Researcher: The target is an alpha-macroglobulin receptor-binding domain-containing protein from the gambiae species complex, and the sequence shown may be only one domain of it.
Target sequence: MNIRHRFELDLQKQNTNSNNELRLNVCANYVPSLIDSRSNVALVEVTLPSGYVVDHNPISEQTTENPIQNIRILYGGTSVILYYNSMGSERNCFTVSAYKRFKVALKSPAYVVVYDYYETIRSAIEVYEVDKQYVCEICEEEDCPAECKK
Starting binder, a minibinder: SDAYRDLSPREQRVVRRAARVALRSYRELQRARRAAARFGASDEERAEIENVARVLNNQLFVYLLYQMGLTPEEIAAMSLEDQYRAVRDFMRAN

Predicted complex (target, then binder):
């Protein structure tokens, strides 16, 4: 049991005015131990569902204690990577804005991953759903929206 | 495995949520592969199939198997189908 993820992630999809608009709030933090209190360089990769691309200025930083150092937009706007010099136990939050450009037949998984660049097995992954019918398939108990009626 | 049992309840819910998505995505991927083999597919459709396979093989199943207690070396030796079966069996037991 010597290899464990050392990050926490919290994703919350925000209400939008349009079914084609996605706003995802992402918060990440490192889980300190007695040996270390902060990660090395930390990367947060946000992967969008098939058919979505990021907006023009897609990242709105919600916390300023530990600022984002760089943002890379990949694959024509279907993925974005955020770089932090390190993460500690503080919450590091931002909002990603995107819109649905295409309908697609095969839906890719949508997820966020945070990981330590130099110790890449130290990571956390969280999946998210934009399609209401699939939300009920993956949620549990208090995580489920009321309409799922589990 | 002891690795999964040592997770907090919240961490266990994250693992199960990701497993459900990964298992569904694999089944959809295999249906798409069979359809492409029988009826053909555009270059765009083939690229999307390969992208989903990459996400599963390199991200979601790797994460899940790590939480189940497998080492990076053990995971690297597994085919995508082996990864799927292991996660499916985990979910059936939990």
């Amino acid at each position: 049991m010597n290899i464990r993820h050392r990050f926490e992630l919290d994703l919350q999809k925000q209400n939008t005015n349009s079914n084609n608009e996605l706003r995802l709030n992402v918060c990440a933090n490192y889980v300190p131990s007695l040996i270390d209190s902060r990660s090395n360089v930390a990367l947060v990769e946000v992967t969008l569902p098939s058919g979505y691309v990021v907006d023009h200025n897609p990242i709105s930083e919600q916390t300023t204690e530990n600022p984002i150092q760089n943002i890379r937009i990949l694959y024509g706007g279907t993925s974005v990577i955020l770089y932090y010099n390190s993460m500690g136990s503080e919450r590091n939050c931002f909002t990603v804005s995107a819109y649905k450009r295409f309908k697609v037949a095969l839906k890719s998984p949508a997820y966020v991953v945070v990981y330590d660049y130099y110790e890449t097995i130290r990571s956390a992954i969280e999946v998210y759903e934009v399609d209401k019918q699939y939300v009920c398939e993956i949620c549990e108990e208090e995580d489920c929206p009321a309409e799922c009626k589990k | 495995s002891d690795a999964y049992r040592d997770l907090s309840p919240r961490e266990q819910r994250v693992v199960r949520r990701a497993a459900r998505v990964a298992l569904r995505s694999y089944r959809e991927l295999q249906r798409a592969r069979r359809a492409a083999a029988r009826f053909g597919a555009s270059d765009e459709e083939r690229a999307e199939i390969e992208n989903v396979a990459r996400v599963l093989n390199n991200q979601l199943f790797v994460y899940l198997l790590y939480q189940m207690g497998l080492t990076p070396e053990e995971i690297a030796a597994m085919s995508l189908e082996d990864q799927y079966r292991a996660v499916r069996d985990f979910m059936r037991a939990n």
Nothing here is measured: the structures are computed, and each reported effect rests on how a structure prediction model rates the interface. The starting binder is the current lead. Y63 sits in its helix 3. Can the Y63L variant out-bind the current lead?

Modeller: No, it ties; predicted binding is about the same, so Y63 stays. In the lead, the binder's Y63 packs against the target's I125. L63 keeps that contact and adds V113. Elsewhere, L7 of the binder now packs on the target's H5, while E48 lets go of L106. The likely reason for the tie is that this patch of the target is nonpolar, and leucine and tyrosine can both offer it a hydrophobic surface.

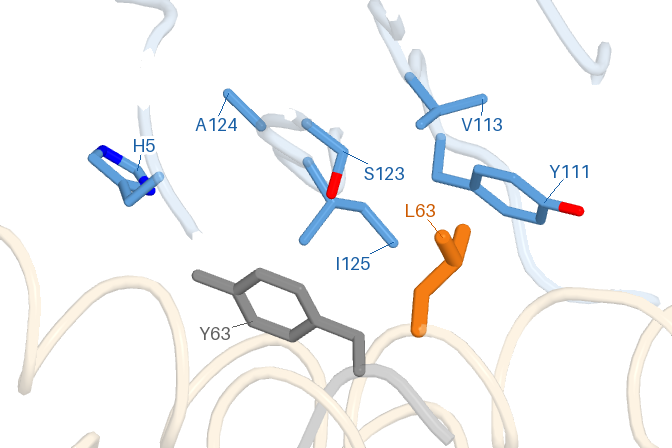
Close-up of Y63L, with the old side chain in gray, the new one in orange and target residues including V113 and I125 in blue. In every panel, a dashed line is a polar contact in that particular model; the text follows the consensus of the predictions, so the two can differ.

Researcher: Next is S25V, in helix 2 of the binder. Keep or toss, binding-wise?

Modeller: Either; predicted binding is unaffected, and the lead keeps S25. The serine rests against the target's P109, and so does the valine that replaces it. The binder's E28 also picks up a hydrogen bond to the target's Y134. Valine is the more hydrophobic of the two and ought to suit a proline, but S25 already makes that contact, which may be why so little is gained.

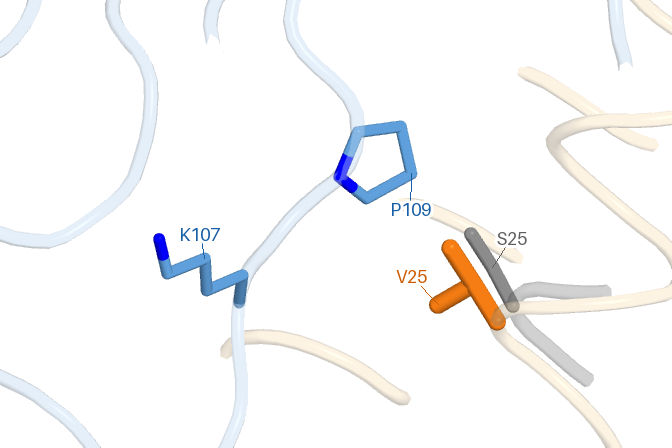
Close-up of S25V, with K107 and P109 of the target.

Researcher: We have to decide which designs to keep. Should the R10H variant, also changed in helix 2, bind the target worse than the current lead?

Modeller: No, about the same, according to the prediction, so R10 remains. The arginine's side chain hydrogen-bonds to the backbone of the target's L9. H10 makes no lasting contact with the target at all. Since losing that bond costs nothing noticeable in the model, it probably contributes little to the predicted affinity.

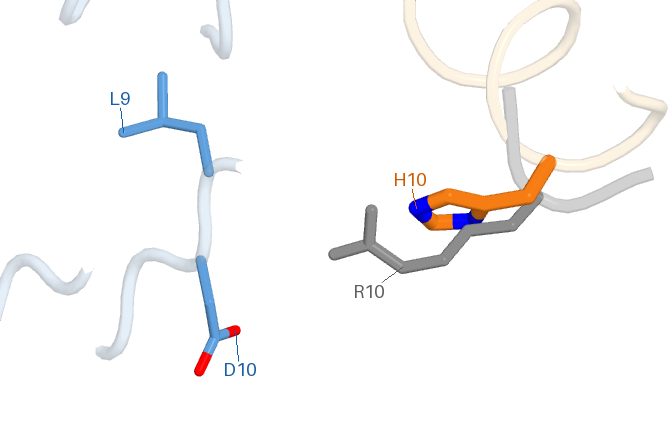
Close-up of R10H, with L9 and D10 of the target.

Researcher: For my report I need a short answer: what is the expected effect of L60H, in helix 3, on binding?

Modeller: It is expected to diminish binding, and by a large margin. The lead keeps L60. That leucine packs against P109 and V127 of the target. With H60, the model no longer settles on a believable placement of the binder, so there are no new contacts worth reading. My inference is that a polar ring, which can also carry charge, is a poor substitute for a greasy side chain against a proline and a valine.

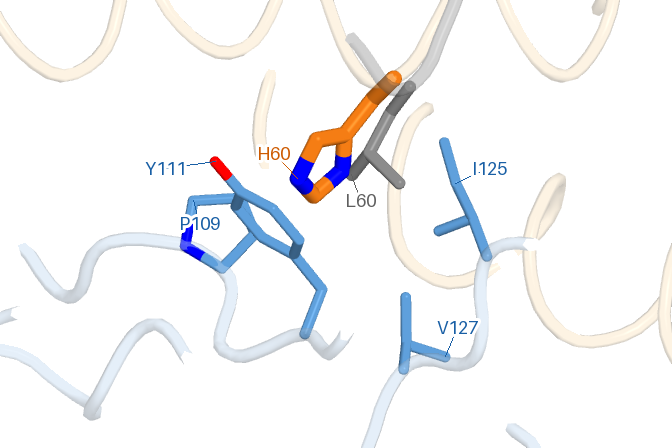
Close-up of L60H, laid onto the earlier design's pose, with P109, Y111, I125 and V127 of the target.

Researcher: D2N is a replacement in helix 1. Does it strengthen how the binder holds onto the target?

Modeller: No, predicted binding stays roughly where it was, and D2 is retained. Neither the aspartate nor the asparagine has a steady contact with the target. The replacement removes a negative charge, but apparently in a place where the target does not feel it.

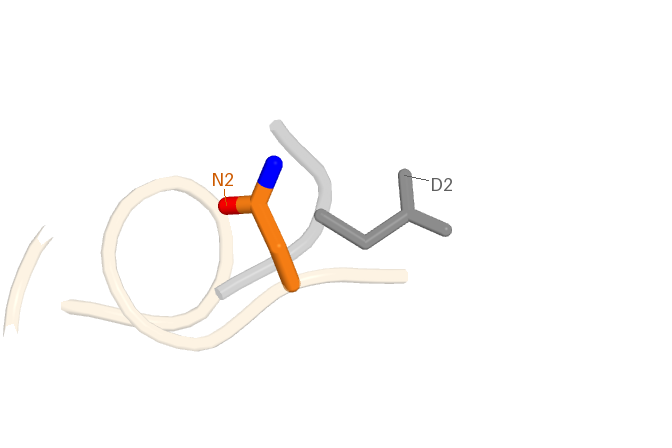
Close-up of D2N, with the old binder laid onto the new pose and no target residue close enough to be drawn.

Researcher: Staying in helix 1, can the D6M variant out-bind the current lead?

Modeller: No, the prediction is a tie, so D6 stays. The aspartate makes no steady contact with the target. M6 is longer and hydrophobic, yet it only grazes the target's M1 and N2. Elsewhere, the binder's L56 gains packing on P109. A contact as light as the one M6 makes probably adds little.

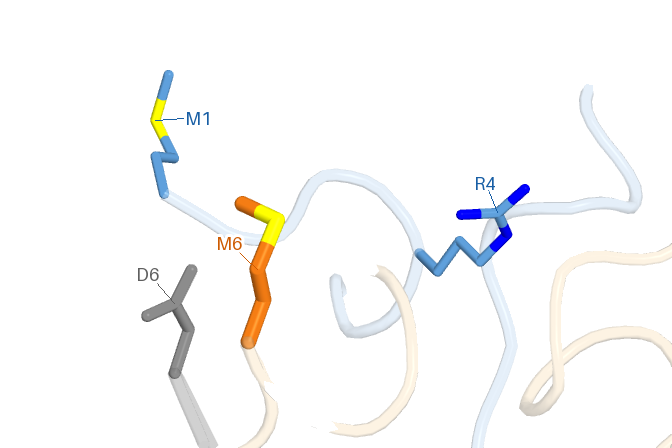
Close-up of D6M, with M1 and R4 of the target.

Researcher: A3L, again in helix 1: keep or toss?

Modeller: Either; the model expects no real change in binding, and A3 remains in the lead. The alanine only brushes the target's R4, whereas L3 packs against it properly. The backbone of the binder's Y66 also forms a hydrogen bond to R4. A plausible reading is that a leucine gains little from lying against a charged, flexible arginine, even when the contact is fuller.

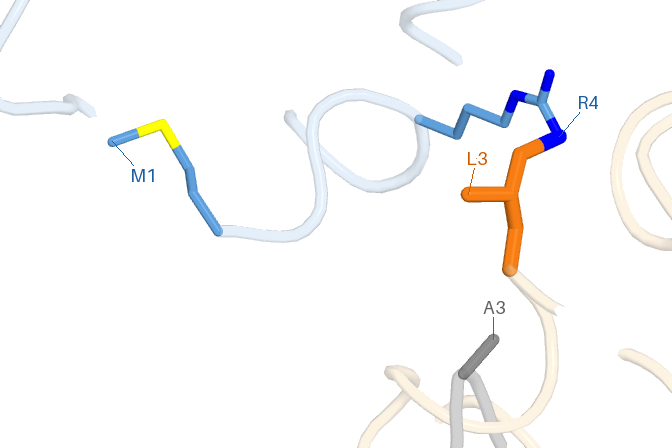
Close-up of A3L, with M1 and R4 of the target.

Researcher: R17 is in helix 2. Should we expect the R17A variant to bind worse than the current lead?

Modeller: No, about the same, as far as the prediction can tell, and R17 is kept. The arginine forms salt bridges with the target's E126 and D143 and packs on I138. A17 loses the salt bridges but still touches I138. Other parts of the binder gain contacts: A3 with R4, L7 with H5 and E44 with F102. The binder has other arginines facing this acidic part of the target, and they may cover for the missing charge.

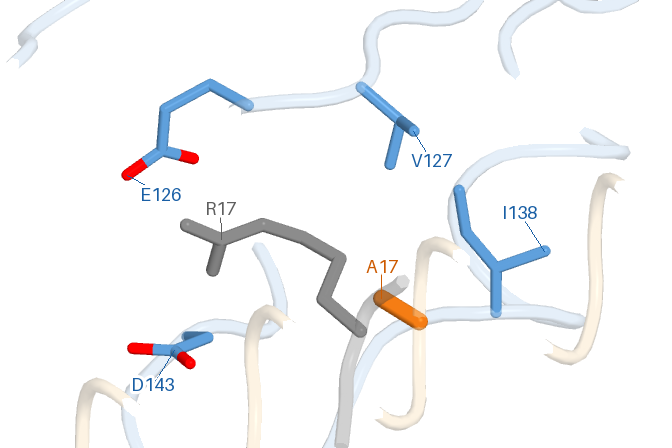
Close-up of R17A, with E126, V127, I138 and D143 of the target.

Researcher: One residue along in helix 2 is A18. In brief, what is the expected effect of A18L on binding?

Modeller: It is expected to diminish binding, plainly though not drastically, so the lead keeps A18. The alanine sits lightly near the target's V127. L18 packs on both V127 and I125, which looks like an improvement on paper. However, the binder's R24 loses its salt bridge with E129. Leucine is much bulkier than alanine, and the extra size may disturb the fit by more than the new packing returns.

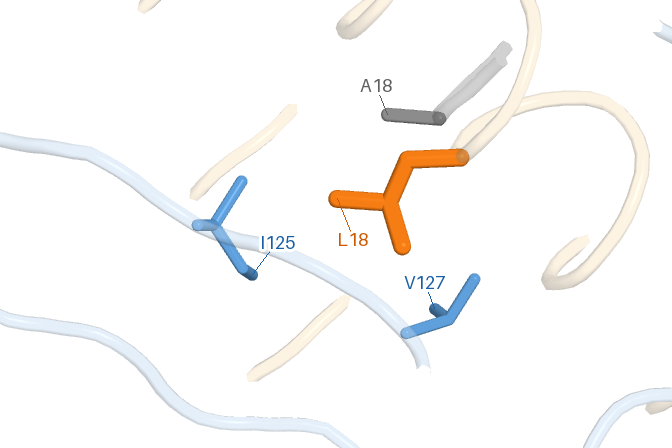
Close-up of A18L, with I125 and V127 of the target.

Researcher: Does R20N, in the same helix, strengthen the binder's hold?

Modeller: No, predicted binding is roughly unchanged, and R20 stays. This is a surprise given what the arginine does: its side chain hydrogen-bonds to the backbone of the target's I138, it packs on I138 and E140, and it forms a salt bridge with E140. N20 holds on to none of that. The binder does gain packing elsewhere, L7 on H5 and L56 on P109. As with R17A, the remaining arginines may supply enough positive charge to make up the difference.

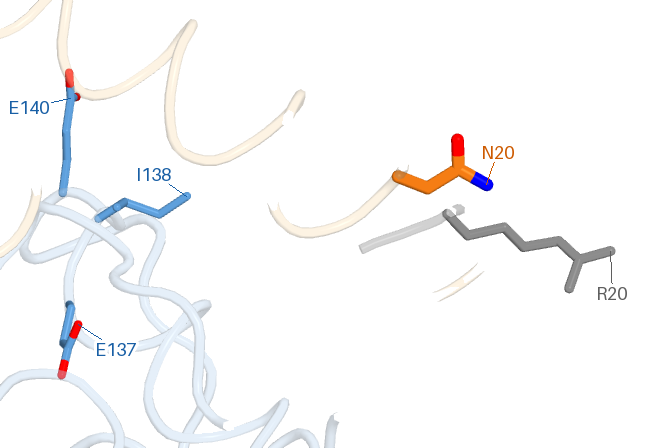
Close-up of R20N, with E137, I138 and E140 of the target.

Researcher: N58 is in helix 3. Can the N58R variant out-bind the current lead?

Modeller: Yes, it can, and by a large predicted margin. R58 is carried forward, and this variant becomes the current lead. The contacts do not really explain why. Neither N58 nor R58 has a steady contact with the target. Around them, the binder's L7 now packs on H5, L60 on I125 and Y63 on Y115, while E48 loses L106. The benefit is probably indirect, but the model does not show its route.

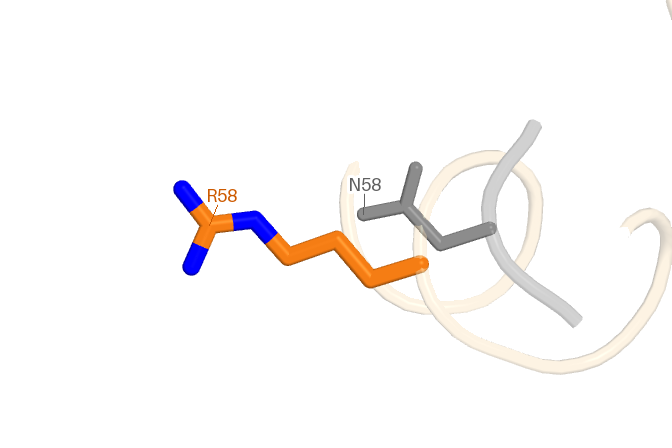
Close-up of N58R, with no target residue close enough to be drawn.

Researcher: With R58 in place, E11N changes a residue in helix 2. Keep or toss?

Modeller: Keep; predicted binding improves. N11 joins R58 in the current lead. Before the replacement, the binder's E11 lies close to the target's E8, and both are negatively charged. N11 is neutral and just grazes H5. Nearby, the binder's Q67 begins to pack on H5, while R24 loses its packing on Y134. The simplest inference is that removing a negative charge relieves a repulsion with E8.

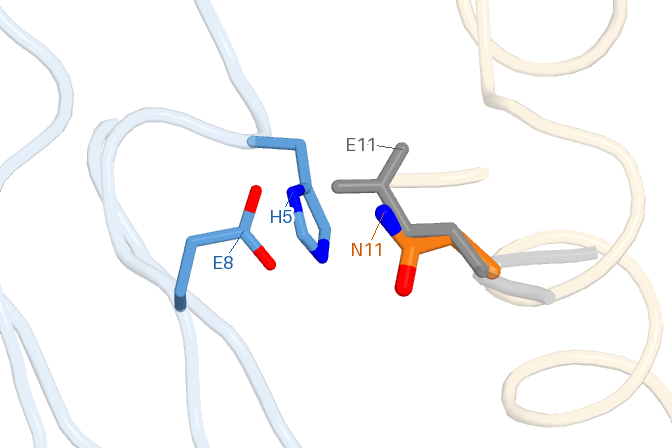
Close-up of E11N, with H5 and E8 of the target.

Researcher: Back to position 60 in helix 3, this time with an aromatic residue. Should the L60F variant bind worse than the current lead?

Modeller: No, about the same, by the model's estimate, and L60 stays. In this lead the leucine packs on P109 and I125 of the target. F60 covers those and reaches Y111 and V127 as well. The binder's R20 gains I138, R24 gains a salt bridge with E129 and L56 gains P109, but A18 loses V127 and Q67 loses H5. Set beside L60H, this suggests that the position needs a hydrophobic side chain and tolerates more than one shape.

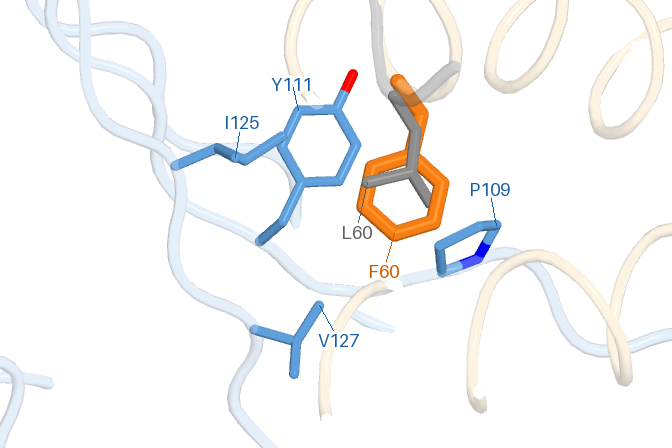
Close-up of L60F, with P109, Y111, I125 and V127 of the target.

Researcher: L65Q is further along helix 3. What effect on binding should I report?

Modeller: Expected to diminish it, by a large margin; L65 is retained. The leucine has no steady contact with the target, so the loss cannot be traced to a broken contact. With Q65, the model finds no placement it trusts. L65 may instead help hold the binder's own helices together, a job that a polar glutamine would do badly, but that is an inference.

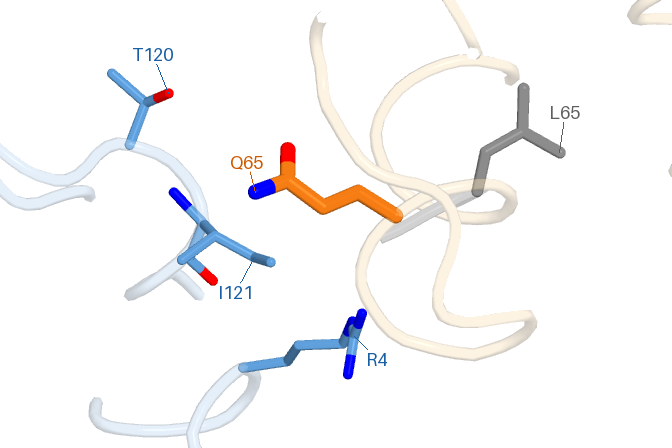
Close-up of L65Q, laid onto the earlier design's pose, with R4, T120 and I121 of the target.

Researcher: And V14Q, in helix 2: does it strengthen the binder's grip?

Modeller: No, predicted binding stays about level, and V14 remains. The valine packs on the target's E126. Q14 gives that up, and its side chain hydrogen-bonds to the backbone of L9 instead. The binder's R10 also bonds to the backbone of L9 and forms a salt bridge with the target's D10, and A18 reaches I125. Against that, R13 loses its packing on E140 and E142, and R17 loses I138. Gains and losses of polar and packing contacts may simply offset each other.

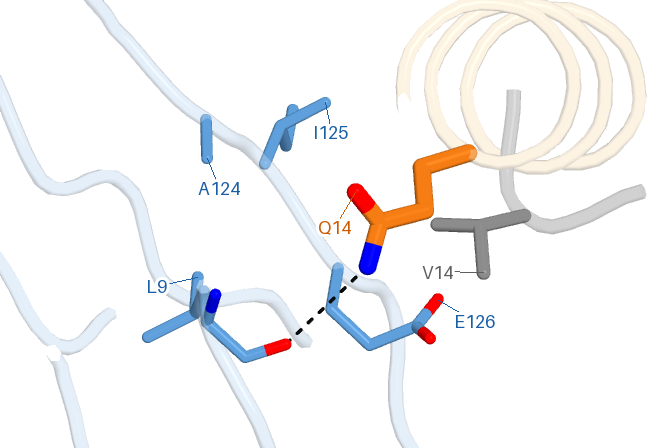
Close-up of V14Q, with L9, A124, I125 and E126 of the target.

Researcher: So which design is the overall best, and what does it carry?

Modeller: The variant with both N58R and E11N. It is predicted to bind far better than the starting binder, and the model is confident in its interface.
Final binder: SDAYRDLSPRNQRVVRRAARVALRSYRELQRARRAAARFGASDEERAEIENVARVLNRQLFVYLLYQMGLTPEEIAAMSLEDQYRAVRDFMRAN

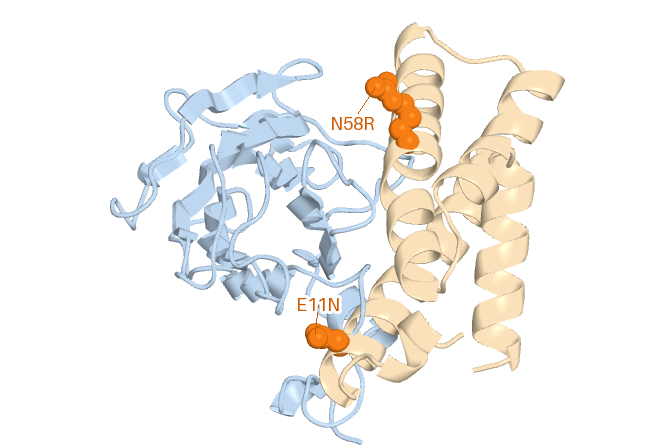
The whole final complex, with the target in pale blue, the binder in pale orange and the side chains that differ from the start as orange spheres.

Researcher: What, then, does this target want from a binder?

Modeller: The predictions favor helices 2 and 3 as the main contact surface, with a greasy centre and a positively charged flank. In the centre, the binder's V21, V55, L60 and Y63 pack around the target's P109, Y111, I125 and V127. Position 60 gives the clearest lesson: leucine and phenylalanine are both predicted to serve, while histidine is strongly disfavored. Position 63 accepts tyrosine or leucine. V21 and V55 are untested, so their importance is only suggested by their contacts.

On the flank, R13, R16, R17, R20 and R24 of the binder face acidic target residues, including E126, E137, E140, E142 and D143. Positive charge suits that region, yet R17A and R20N each leave predicted binding about level. No single one of those two arginines seems essential, and losing both together is untested.

As for what to avoid, the predictions disfavor a bulky leucine at position 18, where alanine does better, and a negative charge at position 11, close to the target's E8. They also warn against a polar glutamine at position 65, even though L65 does not steadily touch the target. Arginine at position 58 is strongly favored, but for reasons the contacts leave open, so I would not turn it into a general rule. In helix 1, the replacements at positions 2, 3 and 6 make little predicted difference, so effort is better spent on helices 2 and 3.